# Side-chain substitutions in a minibinder against a UPF0033 protein

The target was a UPF0033 domain-containing protein from Sulfolobaceae, possibly a single domain of it, with the sequence: MEELNLLDLECPEPFMRVAAKLMKMKEGKLKVTFRDPKCDEMIMEAVKLMDCKVLEHSSNNGTFTLVLEKSNAPGNENKVQELGGC

The starting design was a 91-residue minibinder: GEEDILEIFRKLLDLLEEFLDEEDEEIFEKIVEQALNIRKGISDDENFNMRIMRLAITTLIEQMQIGKKEELKKLLKSFKDFIEEFLEANQ

Folding the sequences together gives this model.
Amino acid sequence: MEELNLLDLECPEPFMRVAAKLMKMKEGKLKVTFRDPKCDEMIMEAVKLMDCKVLEHSSNNGTFTLVLEKSNAPGNENKVQELGGC
Amino acid sequence: GEEDILEIFRKLLDLLEEFLDEEDEEIFEKIVEQALNIRKGISDDENFNMRIMRLAITTLIEQMQIGKKEELKKLLKSFKDFIEEFLEANQ
């Protein structure tokens, strides 16, 4: 799992780093740590636009932890669960 | 079309480089104008990378209006690097 430590950066730099990383990734998991709440909103908008799955999104003592999953096979990951789940 | 919007991004890169060197307020105003034109030119039916760029451009415009001088130069350098990555991803 790739990691981005963006704790020393202020908005919008954490967002730009996450967005650039997601643009280059084809698939996989990315863990991001950052502090700026405004960046949390921007990062989550980018995640929505790229249709990434959010595995963890938490904050502790002003530090945000975000775990994302980008899938290269859009009909694969959770579609089987939807068909089988209730 | 799409070639035109990529050329506009390259022009924005040139303005960013010039501003980082000279910090001329006329160049600053041109950057704001170019950013507004780019945001207006990216439609909702573009690919994910274009829509991400529209979000980044919107943030840049907001930060430039706040006017944090020392942080602004660092921000513009980071944004320049981001546009370079964007152009490579959309070649």

The site was largely helical. The target's Pro12, Phe15, Met16, Met23, Ala46, Leu49 and Met50 contributed to a nonpolar surface, accompanied by the charged Glu13, Lys24 and Glu45. The binder met this surface with helices 3 and 4. All structures and effects on binding described here came from computation, and none was measured.

## 1. Ser78Thr

Ser78Thr ranked level with the starting design and was not kept. On helix 4, serine lay against the target's Glu13 and formed a hydrogen bond with it. Threonine preserved both interactions and, being larger by a methyl group, also reached target Met16, without evident benefit in this design.

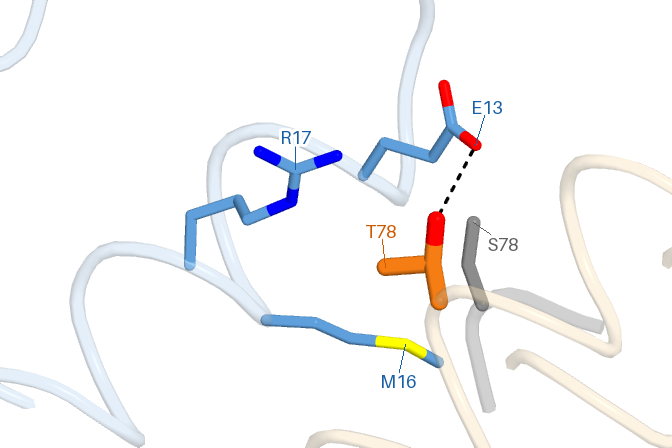
Ser78Thr, with the old side chain in gray, the new one in orange and the target's Glu13, Met16 and Arg17 in blue. Each close-up shows one of several predicted models, with close polar atoms joined by dashes; the description keeps to bonds found in a majority of the models.

## 2. Arg51Trp/Ile52Met

The helix 3 pair Arg51Trp/Ile52Met scored far below the starting design. Arg51 had rested on target Leu49, and Ile52 among target Met23, Ala46, Leu49 and Met50. The variant could not be placed reliably on the target. Either the bulky indole or the loss of isoleucine's branched shape may have spoiled the fit, but their effects could not be separated.

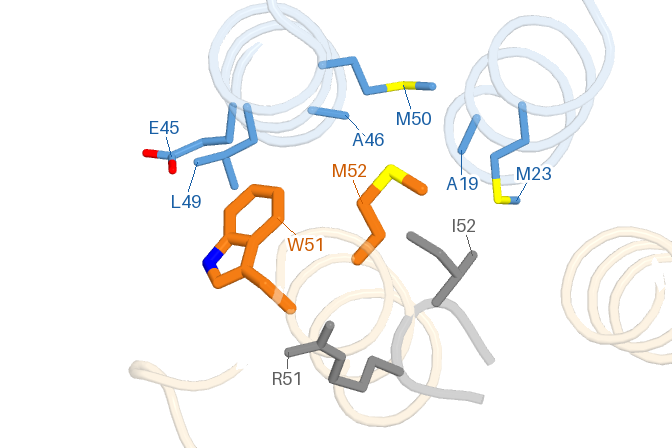
Arg51Trp/Ile52Met beside target Met23, Ala46, Leu49 and Met50.

## 3. Thr59Gly

With Thr59Gly, the design ranked higher and became the running best. Threonine on helix 3 had contacted target Pro12 and Met42, whereas glycine only grazed Pro12. Elsewhere, the binder's Ile52 gained contact with target Phe15, and its Ala56 with target Met16. Glycine usually costs helix stability, but removing the side chain may have let this helix settle more closely.

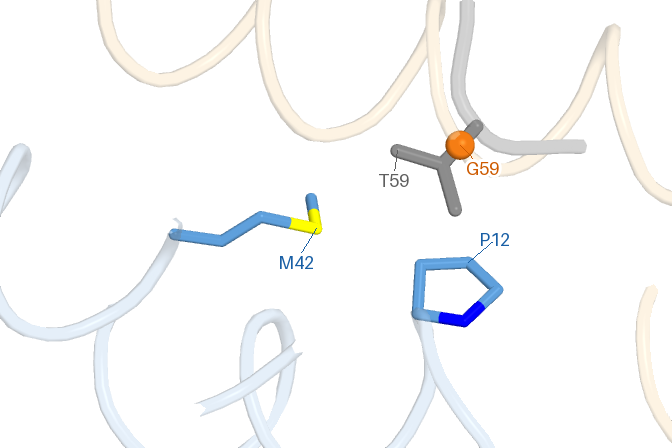
Thr59Gly near the target's Pro12 and Met42.

## 4. Asn49Lys

Asn49Lys left the ranking essentially unchanged and was set aside. In the running best, this helix 3 asparagine touched Leu83 near the target's C-terminus, while lysine found no lasting partner. That contact therefore seemed to contribute little.

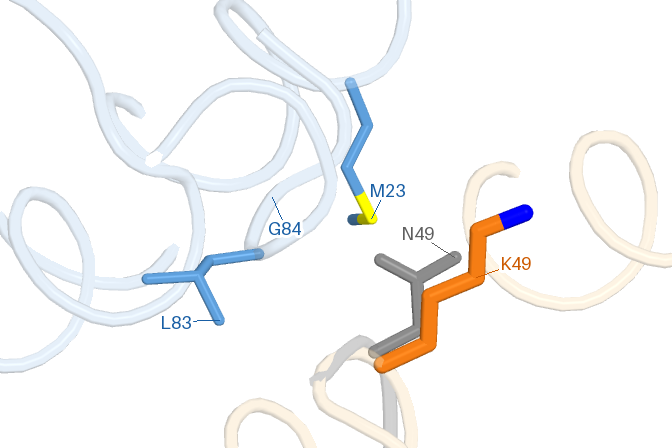
Asn49Lys with target Met23, Leu83 and Gly84.

## 5. Arg51Phe

Arg51Phe scored below the running best. Phenylalanine lay against target Leu49, as arginine had, but the neighbouring binder residue Ile52 lost contact with target Met50. A rigid ring may have been harder to accommodate than arginine's flexible chain, disturbing the packing beside it.

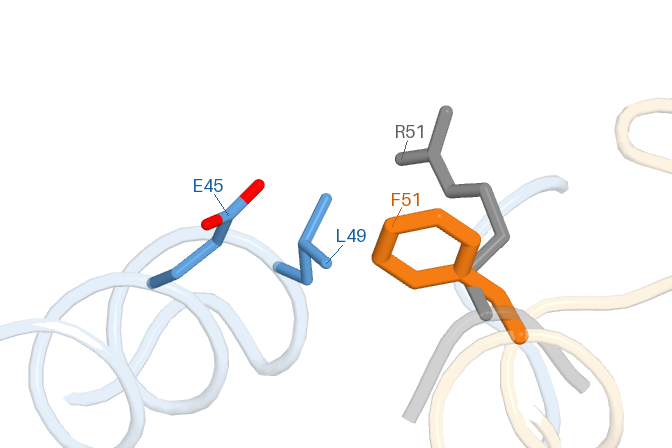
Arg51Phe beside target Glu45 and Leu49.

## 6. Leu60Phe

The Leu60Phe variant ranked about the same as the running best and was not retained. Leucine on helix 3 only brushed target Pro12, and phenylalanine made similarly faint contact with Pro12 and Met16. The position was probably too peripheral for a larger side chain to matter.

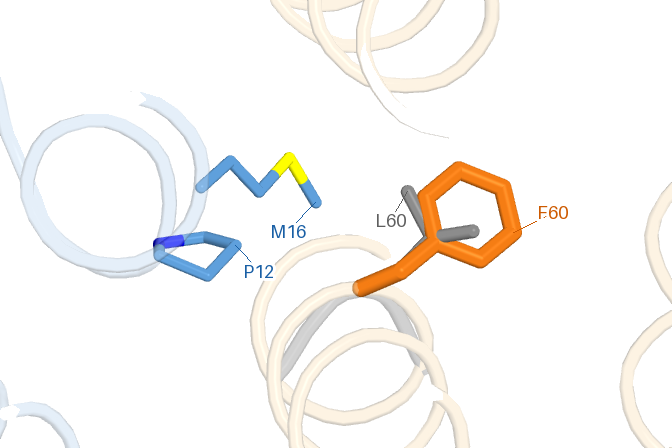
Leu60Phe with the target's Pro12 and Met16.

## 7. Ile52Lys

Ile52Lys ranked far lower than the running best. Isoleucine had been surrounded by target Phe15, Met23, Ala46 and Met50, and with lysine no dependable binding arrangement was predicted. The likely cause was the cost of burying a charge among nonpolar side chains, which cannot replace the water it sheds.

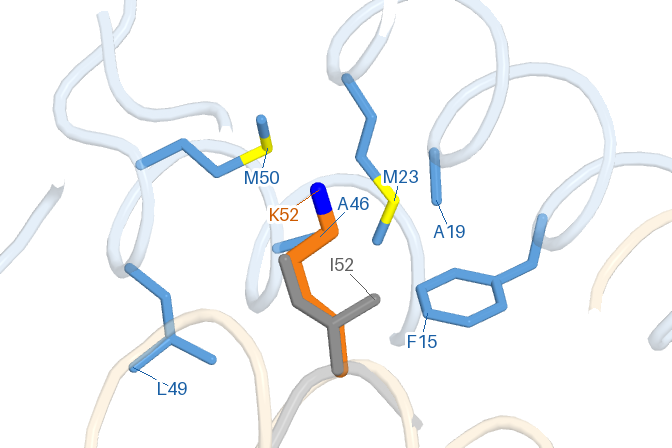
Ile52Lys laid onto the earlier design's pose, among target Phe15, Met23, Ala46 and Met50.

## 8. Phe48Leu/Ile52Glu

Together, Phe48Leu/Ile52Glu scored far below the running best. Phe48 on helix 3 had contacted target Leu49, Met50, Gln81 and Gly85, next to the nonpolar patch occupied by binder Ile52. The variant's position on the target was uncertain. The result was consistent with that patch rejecting either charge, although loss of the aromatic ring may also have contributed.

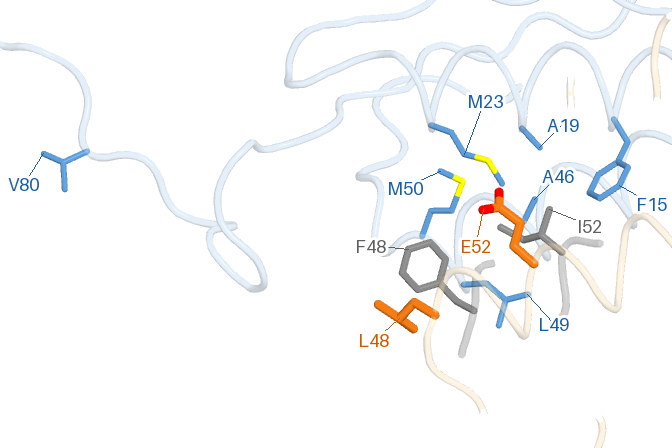
Phe48Leu/Ile52Glu with target Phe15, Met23, Leu49, Met50 and Val80.

## 9. Leu55Phe

Leu55Phe ranked lower than the running best. Leucine on helix 3 lay against target Phe15 and Glu45, and phenylalanine kept both while extending to Leu49. The contacts alone did not explain the decline, though the ring may have fitted the available space less well.

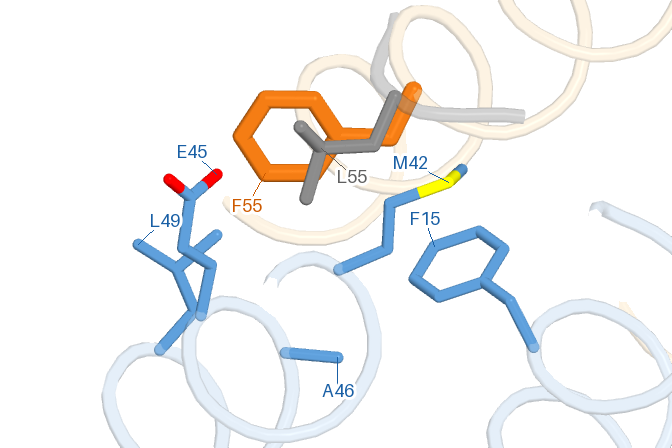
Leu55Phe among target Phe15, Met42, Glu45 and Leu49.

## 10. Ser78Thr

Made in the design carrying Gly59, Ser78Thr scored above the running best and was carried forward. Threonine retained serine's hydrogen bond and packing with target Glu13 and added contacts with Met16 and Arg17. The same substitution had been neutral in trial 1, where it did not reach Arg17. Thr59Gly may have altered the binder's seating enough to make the methyl group useful.

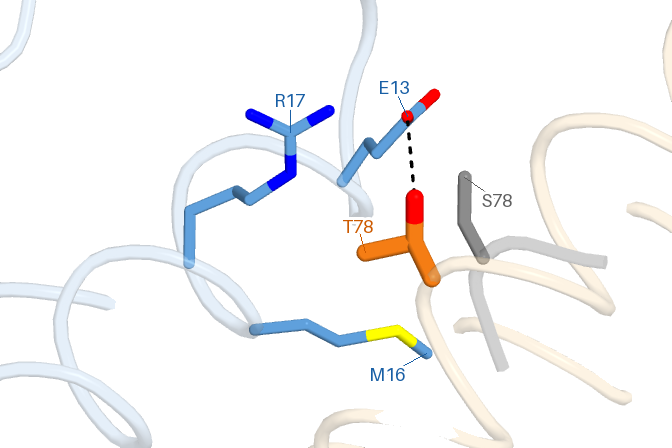
Ser78Thr beside target Glu13, Met16 and Arg17.

## 11. Leu75Met

Leu75Met scored below the new running best. Leucine on helix 4 had spanned target Pro12, Glu13 and Met16, of which methionine retained only Pro12. Both side chains are hydrophobic, so leucine's compact, branched shape was probably what suited this surface.

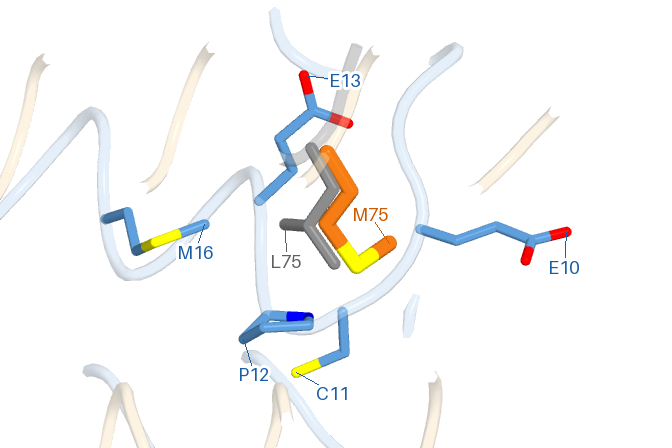
Leu75Met near target Pro12, Glu13 and Met16.

## 12. Asn49Tyr

The design bearing Asn49Tyr ranked lower than the running best. Asparagine had touched target Leu83 and hydrogen-bonded to its backbone. Tyrosine contacted target Met23, Leu83 and Gly84, with backbone hydrogen bonds to both Leu83 and Gly84. These richer contacts did not account for the poorer outcome.

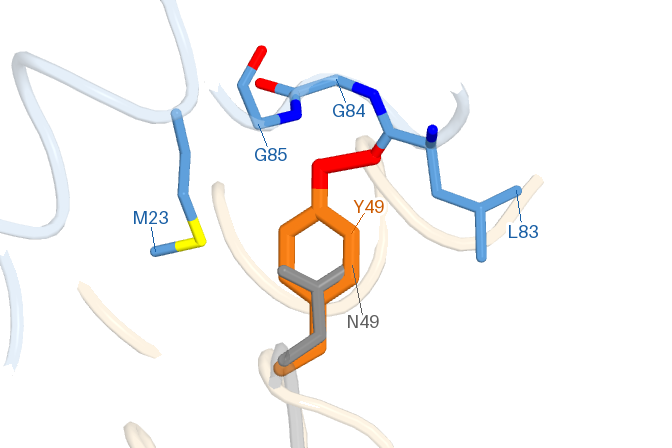
Asn49Tyr with target Met23, Leu83, Gly84 and Gly85.

## 13. Thr78Asp

Thr78Asp scored far below the running best. Aspartate formed a salt bridge with target Arg17, but placed a negative charge beside Glu13, to which threonine had been hydrogen-bonded. Binder positions 75 and 78 both lost target Met16, and binder Lys74 lost Glu13. Repulsion and reduced packing apparently outweighed the new ion pair.

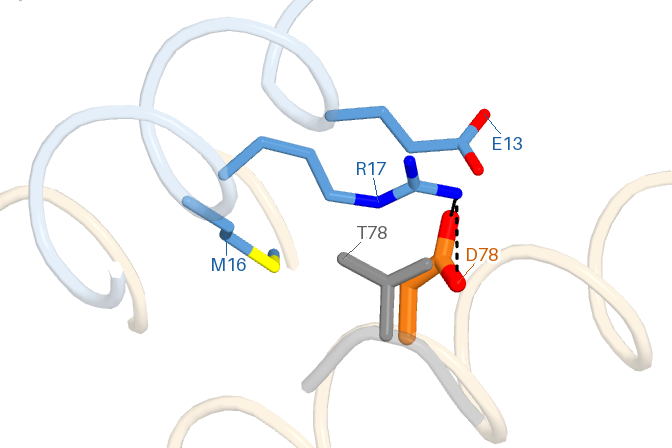
Thr78Asp beside the target's Glu13, Met16 and Arg17.

## 14. Asp14Asn

Asp14Asn made no appreciable difference to the ranking, and the running best stood. Neither residue at this helix 1 position made sustained contact with the target, which probably explains why removing the charge mattered so little.

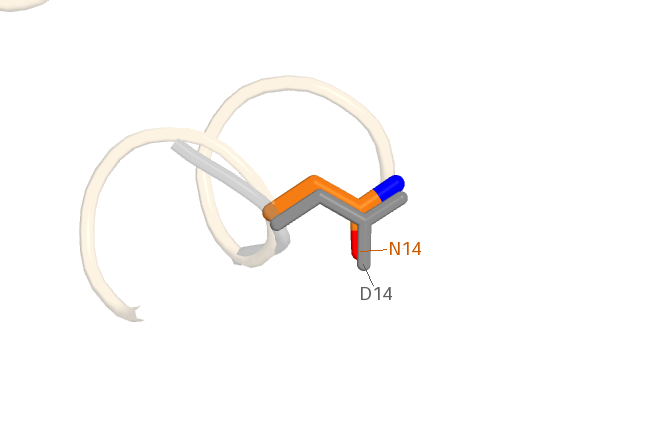
Asp14Asn, with no target residue close enough to be drawn.

## 15. Leu75Phe

With Leu75Phe, the design ranked far lower than the running best. The ring kept leucine's contacts with target Pro12, Glu13 and Met16. However, binder Asn49 lost its hydrogen bond to the target's Leu83 backbone, and binder Ala56 and Lys74 parted from target Phe15 and Glu13, respectively. Such scattered losses suggested that the added bulk had shifted the binder.

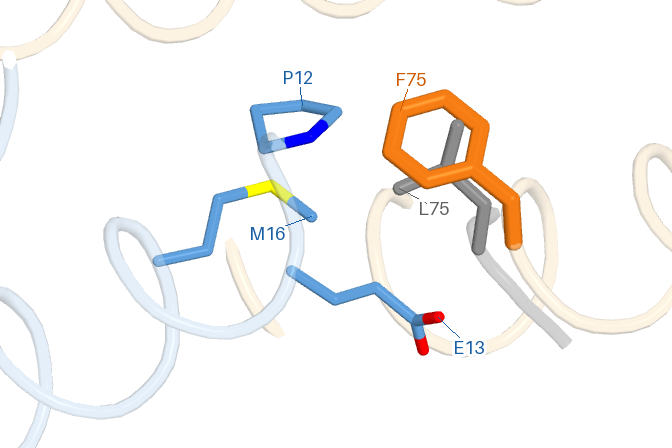
Leu75Phe against target Pro12, Glu13 and Met16.

## 16. Leu55Phe

Repeated with Thr78 in place, Leu55Phe scored far below the running best. Like leucine, phenylalanine contacted target Phe15 and Glu45. Binder Ile52 gained target Met23, while binder Asn49 lost its hydrogen bond to the backbone of target Leu83. The ring had now been unfavourable in both backgrounds, pointing to a mismatch in shape.

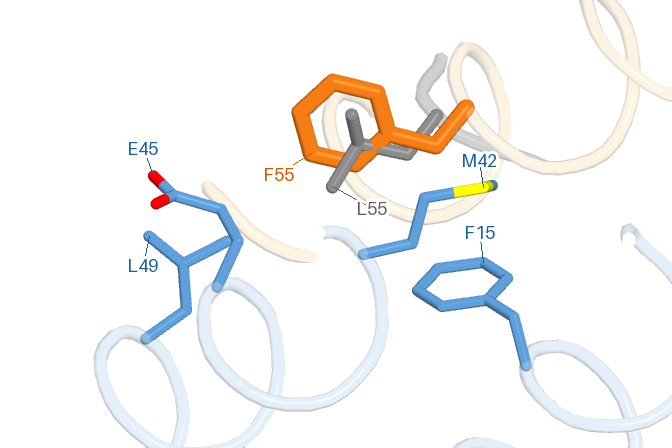
Leu55Phe with the target's Phe15, Met42, Glu45 and Leu49.

## 17. Thr78Gly

Thr78Gly ranked far lower than the running best. Glycine gave up the hydrogen bond to target Glu13 and the contact with Arg17, and scarcely reached Glu13 or Met16. The binder's Phe48, Lys74 and Leu75 also lost target Gly85, Glu13 and Met16, respectively. Unlike the threonine at binder position 59, this one appeared to support the surrounding interface.

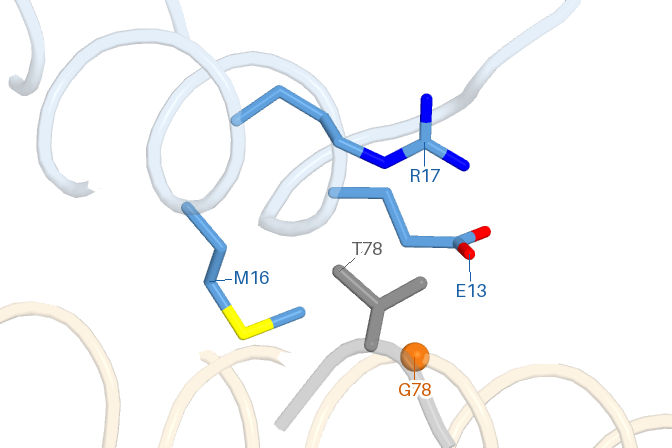
Thr78Gly near target Glu13, Met16 and Arg17.

## 18. Leu55Met/Lys74Arg

Leu55Met/Lys74Arg scored above the running best, and both substitutions were kept. Methionine preserved leucine's contacts with target Phe15 and Glu45 and added Met42. On helix 4, lysine had simply rested against target Glu13, whereas arginine also formed a salt bridge with it and reached Leu9. Flexible nonpolar packing, charge pairing or both could have produced the gain, as neither substitution was tested alone.

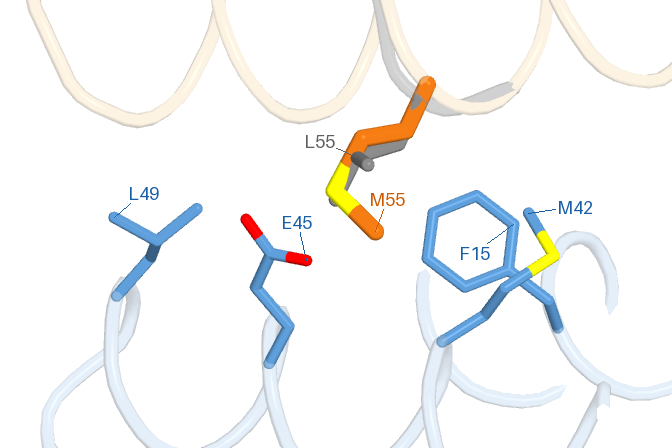
Leu55Met among target Phe15, Met42, Glu45 and Leu49.

## 19. Phe82Leu

Phe82Leu ranked lower than the running best and was dropped. On helix 4, leucine kept phenylalanine's contacts with target Met16, Ala19 and Ala20 and added Met23. Binder Asn49 and Ile52 also gained Met23, and binder Gln63 reached target Pro12. However, binder Phe48 lost target Val80 and Gly85, and Asn49 no longer lay against target Leu83. The smaller side chain may have reseated the binder at the expense of its hold on the target's C-terminal segment.

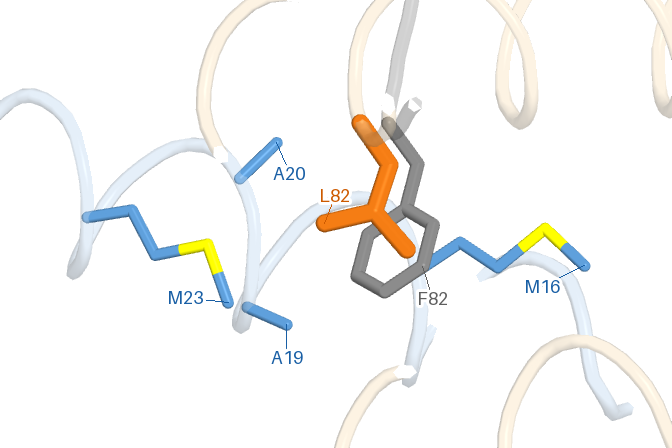
Phe82Leu beside target Met16, Ala19, Ala20 and Met23.

## The final design and the target's preferences

The best design overall, from trial 18, carried Leu55Met/Thr59Gly/Lys74Arg/Ser78Thr. It ranked far higher than the starting design, and its interface was predicted with confidence.

Its sequence was: GEEDILEIFRKLLDLLEEFLDEEDEEIFEKIVEQALNIRKGISDDENFNMRIMRMAITGLIEQMQIGKKEELKRLLKTFKDFIEEFLEANQ

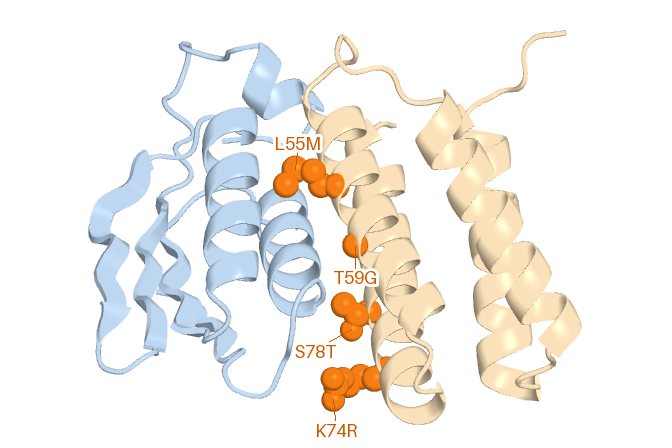
The final complex, with the target in pale blue, the binder in pale orange and side chains that differ from the start as orange spheres.

On binder helix 3, the predictions favoured nonpolar side chains of the right shape. Phe48 and Ile52 covered the target's Leu49 and Met50, and every variant that replaced Ile52 ranked far lower, although only lysine was tested alone. Position 55, facing target Phe15, suited leucine or methionine, the latter tested only alongside Arg74. At position 59, near target Pro12, glycine was preferred to threonine.

On helix 4, they favoured Leu75 and Phe82 around target Met16, with polar partners for target Glu13. Once Gly59 was present, threonine was the best residue tried at position 78, combining nonpolar packing with hydrogen bonds to target Glu13 and Arg17 in the final model. Binder Arg74 supplied a charge complementary to Glu13.

The predictions disfavoured a charge at binder position 52, aspartate or glycine at 78, methionine at 75, leucine at 82, and the aromatic rings tried at 49, 51, 55 and 75. Added contacts alone were a poor guide to predicted binding, since a local gain often came with losses elsewhere in the interface.